# Substitutions in a minibinder against a Knr4/Smi1-like protein

The binder covered a surface made mostly of loops, bordered by short stretches of helix and strand, on a Knr4/Smi1-like domain-containing protein from Streptosporangiaceae. Aromatic and aliphatic side chains lay there alongside several acidic ones. All structures were computer models, and every effect on binding was predicted from them rather than measured.

Target sequence: MADNDDAWRELLGQAPGFPTVGASEADIAEQEERLGVRLPPSYRAFLRIANGWGQGIFRPVNEIGRVRDLAPWLAELADPNPAYPIDSASDEDYFVYGDDQDPVFYRPEYLPDSILIGQFDDGDFFLNPHVISQTGEWEASFAAAWLPGVERYRSFFDLVARDMDRFKDSQPDES

Starting binder, 65 residues: MPKLSREQLKRLKKVILGERDEEEVKEEIIEEKKEEGEEVTDSDLEEVLYYIRRLVYPERHKEGR

Computed backbone of the complex, before any changes:
Amino acid sequence: MADNDDAWRELLGQAPGFPTVGASEADIAEQEERLGVRLPPSYRAFLRIANGWGQGIFRPVNEIGRVRDLAPWLAELADPNPAYPIDSASDEDYFVYGDDQDPVFYRPEYLPDSILIGQFDDGDFFLNPHVISQTGEWEASFAAAWLPGVERYRSFFDLVARDMDRFKDSQPDES
Amino acid sequence: MPKLSREQLKRLKKVILGERDEEEVKEEIIEEKKEEGEEVTDSDLEEVLYYIRRLVYPERHKEGR
């Protein structure tokens, strides 16, 4: 995708908090080494444009980490607990993207190793290294204390693009 | 699971938090879905409330209540 930076700049220009300051390649590589991963292409491209965005909607790359470490409520859902009657979703139910998706069909075992990258609206954004496309994109996800299940997107770019209207109103009621 | 908007789901969270009346919110959502041409039952909404309660109070799931 020769024009990923242009696509990101066009998309982010629709939202408050633009322009931004990106991370250097060295900054990103340092955090990839800390986490033991190679971050997916659309997220890396975003970080080069915006390293920290929307007053913490998306974190600076040095503040991302595993769900098990940074979002214990999500990690507890992944813990095998007989009080949770949710079975891991089948491929047929899980790999439905877009308007037909039912978030309740998620896979709890994917949550602890996912990388938390941001928070919004009492929920968390994370990237799932267990589901990787042919182009190297990781599934991107959102979970919140008001949302049964996990919303899933084909990539980080798709997550932001599909949900951009919410990011246009990215001034949380913090005061 | 019924298909609810994020705003409808957040109202159900307020019920779990004790900030809104359960029957009042369920009636609101059922009427809103009817205006959208969808039937949503009281039982459907109770299932959604069950999942939201587990998300809001996860430690209580382990107690086997």

In the starting model, the binder's N-terminal loop lay by target D99, Q101 and V104. Its helix 1 ran past target W146 and the nearby acids, while helix 3 met L77, Y84, I86 and the segment around P148. Each mutant was made from, and compared with, the best design up to that point, called the parent.

## R53W + R54H

R53W + R54H came out ahead in the prediction. In helix 3, neither arginine nor tryptophan at position 53 made lasting contact with the target. R54 had rested against target Y84 and I86, whereas the shorter histidine lay against N81, and binder L55 lost touch with target L77. These contacts did not explain the gain. The mutant became the parent.

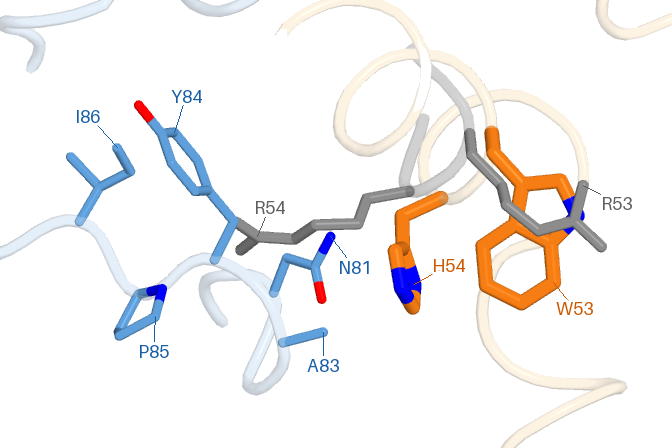
R54H and R53W near target N81, Y84 and I86, with old side chains in gray, new ones in orange and target residues in blue. Dashes in these pictures mark polar contacts in a single prediction; the discussion ignores those that don't recur across predictions.

## L9V + K62Q

For L9V + K62Q, the predicted effect was strongly negative, and the binder could not be placed reliably. L9 in helix 1 had sat against target W146 and P148, while K62, in the C-terminal loop, had no regular partner. The shorter, β-branched valine, which also suits helices less well, was therefore the likelier cause. The parent was kept.

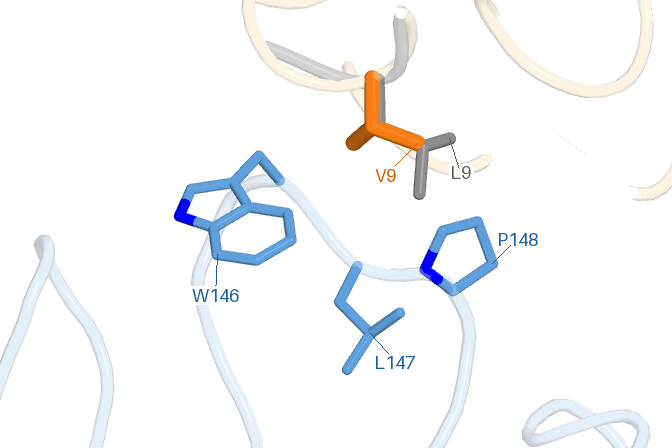
L9V beside target W146 and P148, with the mutant laid onto the parent's pose.

## E47Q + L55E

E47Q + L55E was predicted to destabilize the complex greatly and was dropped. No dependable binding mode emerged. In helix 3, E47 had only grazed target Y84, but L55 had nestled against A145 and L147. A carboxylate among those nonpolar residues would probably shed water without finding a compensating partner.

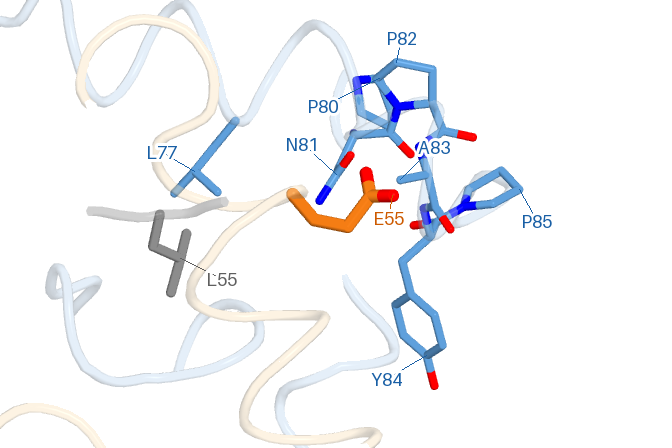
L55E with target L77, N81 and Y84, the mutant superimposed on the parent's pose.

## M1S + Y51F

M1S + Y51F fell far behind in the prediction, leaving the pose uncertain and the parent in place. Binder M1 had leaned on target Y84 and V104, and Y51 of helix 3 on Y84 and P148. Serine removed most of a hydrophobic side chain, while phenylalanine removed only a hydroxyl. Either loss could have mattered, although that hydroxyl had no identified hydrogen bond.

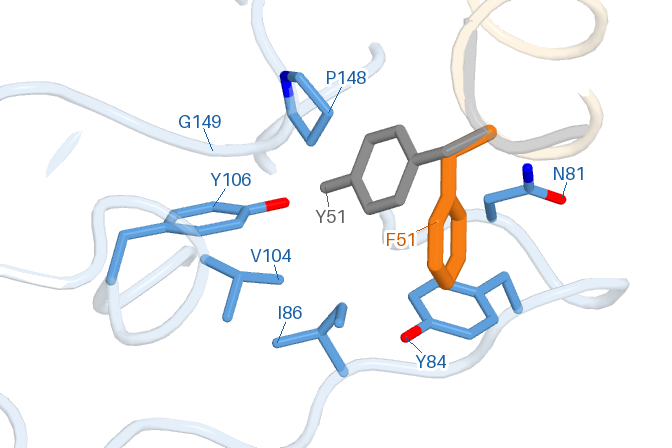
Y51F among target Y84, V104 and P148, with the mutant overlaid on the parent's pose.

## K13R + Y50Q

The predicted effect of K13R + Y50Q was negative. In helix 1, arginine preserved the lysine's salt bridge to target D122 and its contact with W146, but no longer met A145. In helix 3, Y50 had rested on target A83, which glutamine merely brushed. Reduced nonpolar packing at either site may have been responsible, and neither substitution was kept.

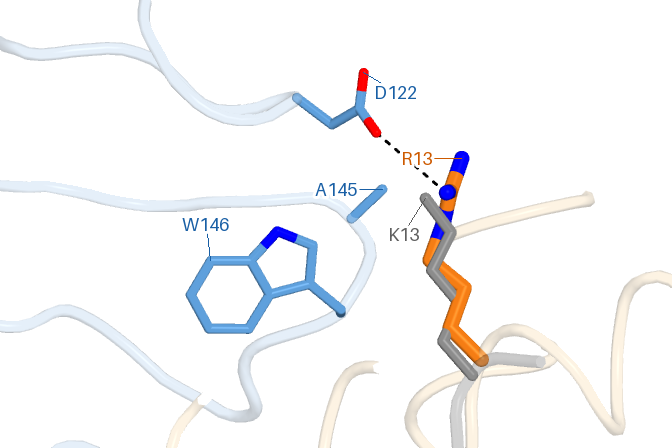
K13R next to target D122, A145 and W146.

## L9W + V56Y

L9W + V56Y came out well behind in the prediction and was discarded, with no trustworthy pose. Tryptophan replaced the leucine fitted against target W146 and P148, and tyrosine replaced a helix 3 valine that had just reached A145. Both added considerable bulk facing the same target loop, so crowding was a plausible cause.

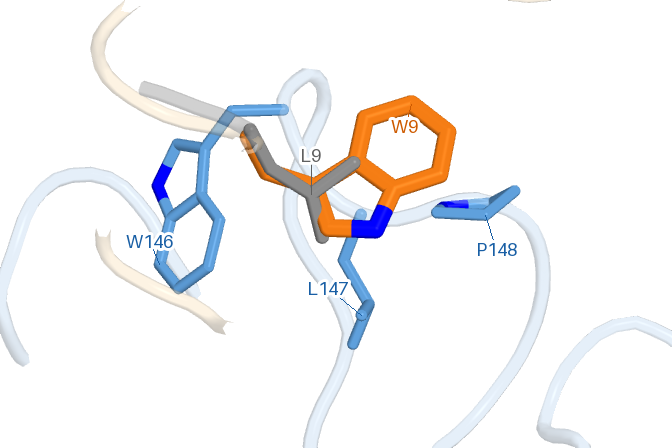
L9W with target W146, L147 and P148.

## L55E + V56T

L55E + V56T was predicted to destabilize the complex, and the parent stayed. The binder's placement was again doubtful. Threonine kept the shape of V56 while adding polarity by target A145, and glutamate removed the leucine that had met A145 and L147. A second loss involving L55E, with a different companion, suggested that this nonpolar patch disfavored an acid.

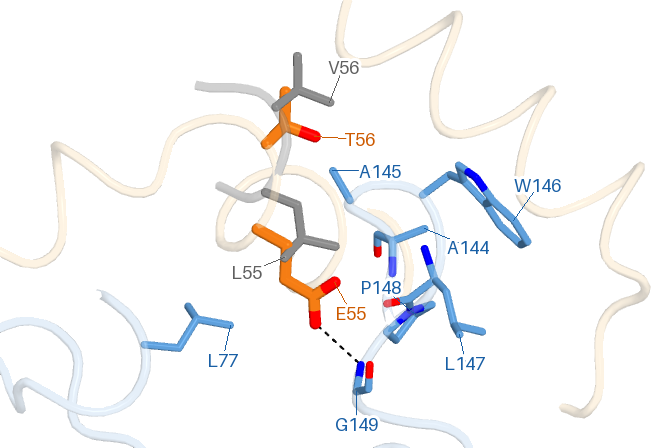
L55E and V56T near target L77, A145 and L147.

## L9V + K10F

With L9V + K10F, the predicted effect was sharply negative, and modelling gave no convincing complex. Binder K10 had formed a salt bridge with target D121 while lying along W146. Phenylalanine could not pair with the acid, and valine shortened the neighboring contact with W146 and P148. Helix 1 may thus have lost both charge pairing and packing. The mutant was set aside.

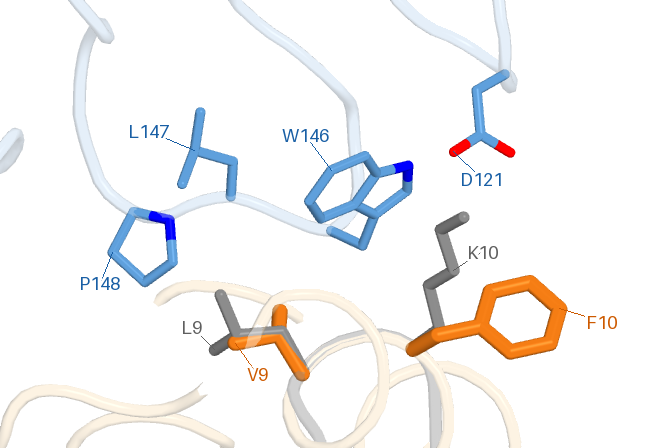
K10F and L9V by target D121, W146 and P148, with the mutant placed on the parent's pose.

## K3S + R6Y

K3S + R6Y was predicted to destabilize the complex severely, and its binding mode was unresolved. K3, in the N-terminal loop, had hydrogen-bonded to the backbone of target Q101. R6 in helix 1 had formed salt bridges with E151 and D163 and lain against W146 and R166, despite the latter's like charge. Serine probably lacked the reach, and tyrosine lacked the charge. The parent remained.

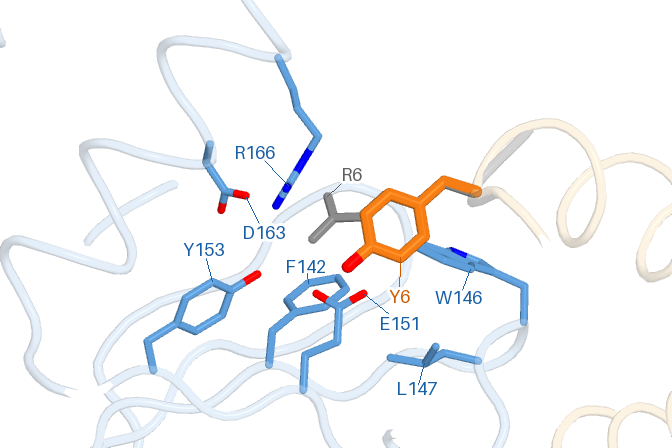
R6Y among target W146, E151, D163 and R166, with the mutant laid over the parent's pose.

## M1Q + K13M

M1Q + K13M finished far behind in the prediction and was not carried forward. No pose was credible. Glutamine put a polar group where M1 had met target Y84 and V104. Methionine might have mimicked the lysine's aliphatic stem against A145 and W146, but could not supply its salt bridge to D122. The two effects could not be separated.

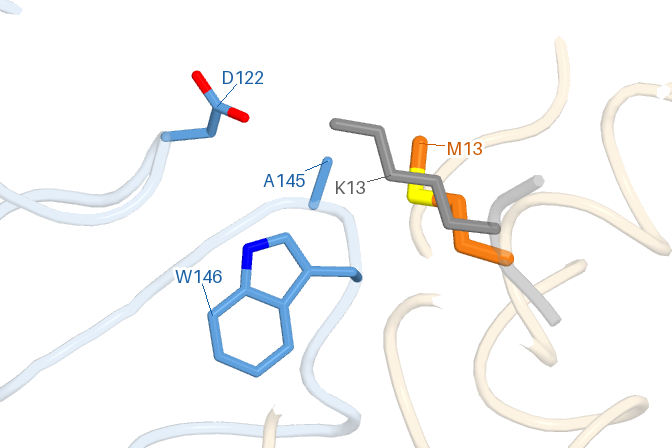
K13M alongside target D122, A145 and W146.

## H54R + L55M

H54R + L55M came out far ahead in the prediction and became the parent. The restored arginine left target N81, lay against Y84 and I86, and hydrogen-bonded to the Y84 backbone. M55 kept the leucine's contact with A145, gave up L147 and reached W73 and L77. Its flexible, unbranched chain may have suited this hydrophobic patch better.

The pose also shifted. The backbone of binder M1 gained a hydrogen bond to target D102, V56 settled against A145, and R6 exchanged its D163 salt bridge for one with D121. Binder K13 lost its pairing with D122. With so much rearranged, the gain belonged to the substitutions jointly.

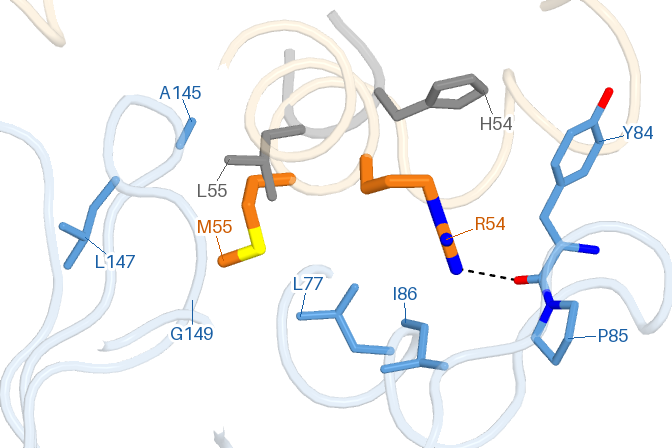
L55M and H54R with target L77, Y84, I86 and A145.

## R54F + K62R

The predicted effect of R54F + K62R was heavily negative, so the parent was retained. F54 touched target L77, Y84 and I86 but could not make the arginine's hydrogen bond to the Y84 backbone. R62 formed salt bridges with E76 and D79, which the lysine had only skimmed, and the backbone of binder H61 bonded to N81.

These additions did not translate into a better prediction. The lost hydrogen bond may have mattered in the shifted pose, although the earlier H54 mutant had advanced without it.

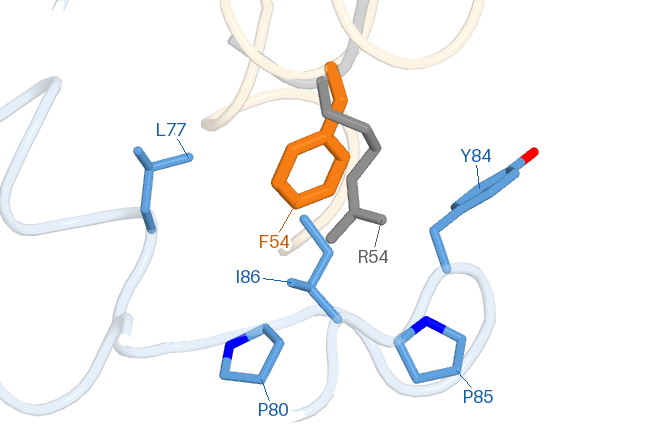
R54F near target L77, Y84 and I86.

## L17V + G64P

L17V + G64P was predicted to stabilize the complex and was adopted as the parent. Neither position 17 in helix 1 nor position 64 in the C-terminal loop engaged the target consistently, before or after, and binder M1 lost contact with target V104. Proline might have stiffened the tail, but the contacts offered no explanation.

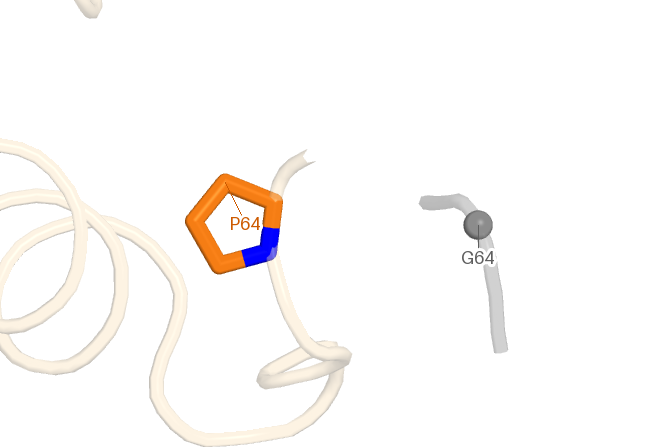
G64P, with the old binder laid onto the new pose and no target residue near enough to draw.

## L9V + V48F

L9V + V48F landed far behind in the prediction and was dropped, again without a reliable pose. Valine shortened the side chain facing target W146 and P148, while phenylalanine enlarged a helix 3 residue that had been at the edge of P148. Every mutant containing L9V had lost heavily, which implicated that substitution, though it was never tested alone.

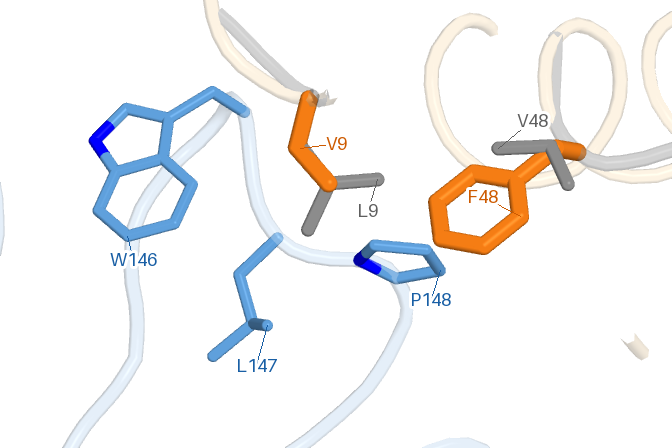
L9V and V48F around target W146 and P148, with the mutant superimposed on the parent's pose.

## K3E + R6H

K3E + R6H was predicted to destabilize the complex markedly, and the binder's position became uncertain. K3 had donated hydrogen bonds to the backbone of target D99 and Q101. Glutamate could not do so, and brought negative charge toward an acidic loop. Histidine, shorter and mostly neutral, was unlikely to replace the salt bridges from R6 to D121 and E151. The parent stood.

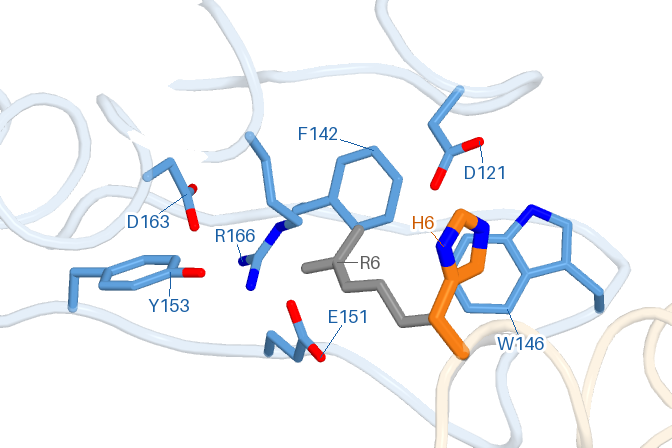
R6H with target D121, W146, E151 and R166, the mutant overlaid on the parent's pose.

## D42E + E46D

D42E + E46D came out about level in the prediction and was not adopted. Both helix 3 positions stayed clear of the target and kept their negative charge, consistent with the negligible effect.

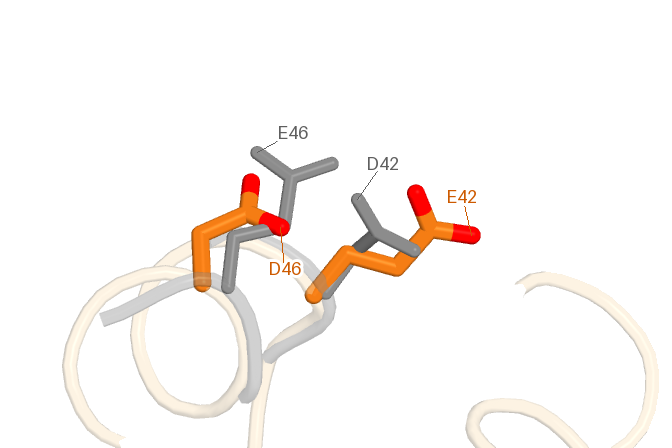
D42E and E46D, with no target residue close enough to be shown.

## The resulting design

The best design carried L17V + R53W + L55M + G64P, with position 54 back at arginine. It came out far ahead of the start in the prediction, and its interface was modelled with confidence.

Final binder: MPKLSREQLKRLKKVIVGERDEEEVKEEIIEEKKEEGEEVTDSDLEEVLYYIWRMVYPERHKEPR

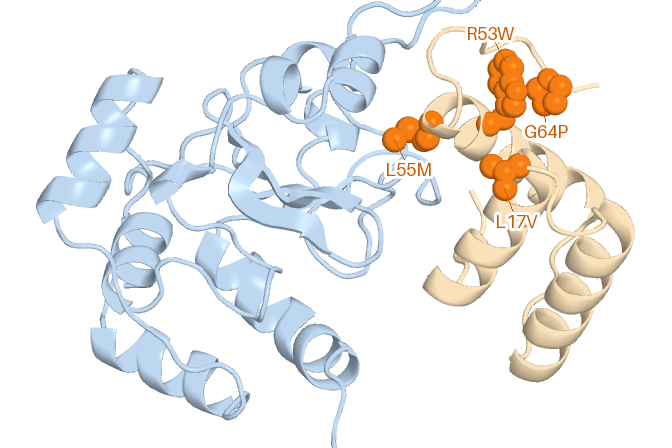
The whole final complex, with the target in pale blue, the binder in pale orange and side chains that differ from the start as orange spheres.

## What the predictions favored on this target

The predictions favored close nonpolar packing around the target loop containing A145, W146 and P148. Binder L9 and I52 met W146 and P148, Y51 met V104 and P148, and V56 covered A145. Leucine was preferred at position 9, where mutants with smaller or larger residues lost. At position 55, the favored side chain was a flexible hydrophobic one, methionine, spanning target W73, L77, A145 and G149.

Around this core, long basic side chains were favored. Binder R6 paired with target D121 and E151, and K10 with D121, while their stems and that of K13 lay against W146. K3 bonded to the backbone of D99 and Q101, and R54, alongside M55, to that of Y84. Methionine remained preferred at position 1, finally resting on P148.

The predictions argued against an acid at position 55, added bulk at 48 or 56, and loss of positive charge at 3, 6, 10 or 13. Extra salt bridges from the tail did not ensure a gain. Because substitutions always came in pairs, each preference was an inference rather than an isolated effect.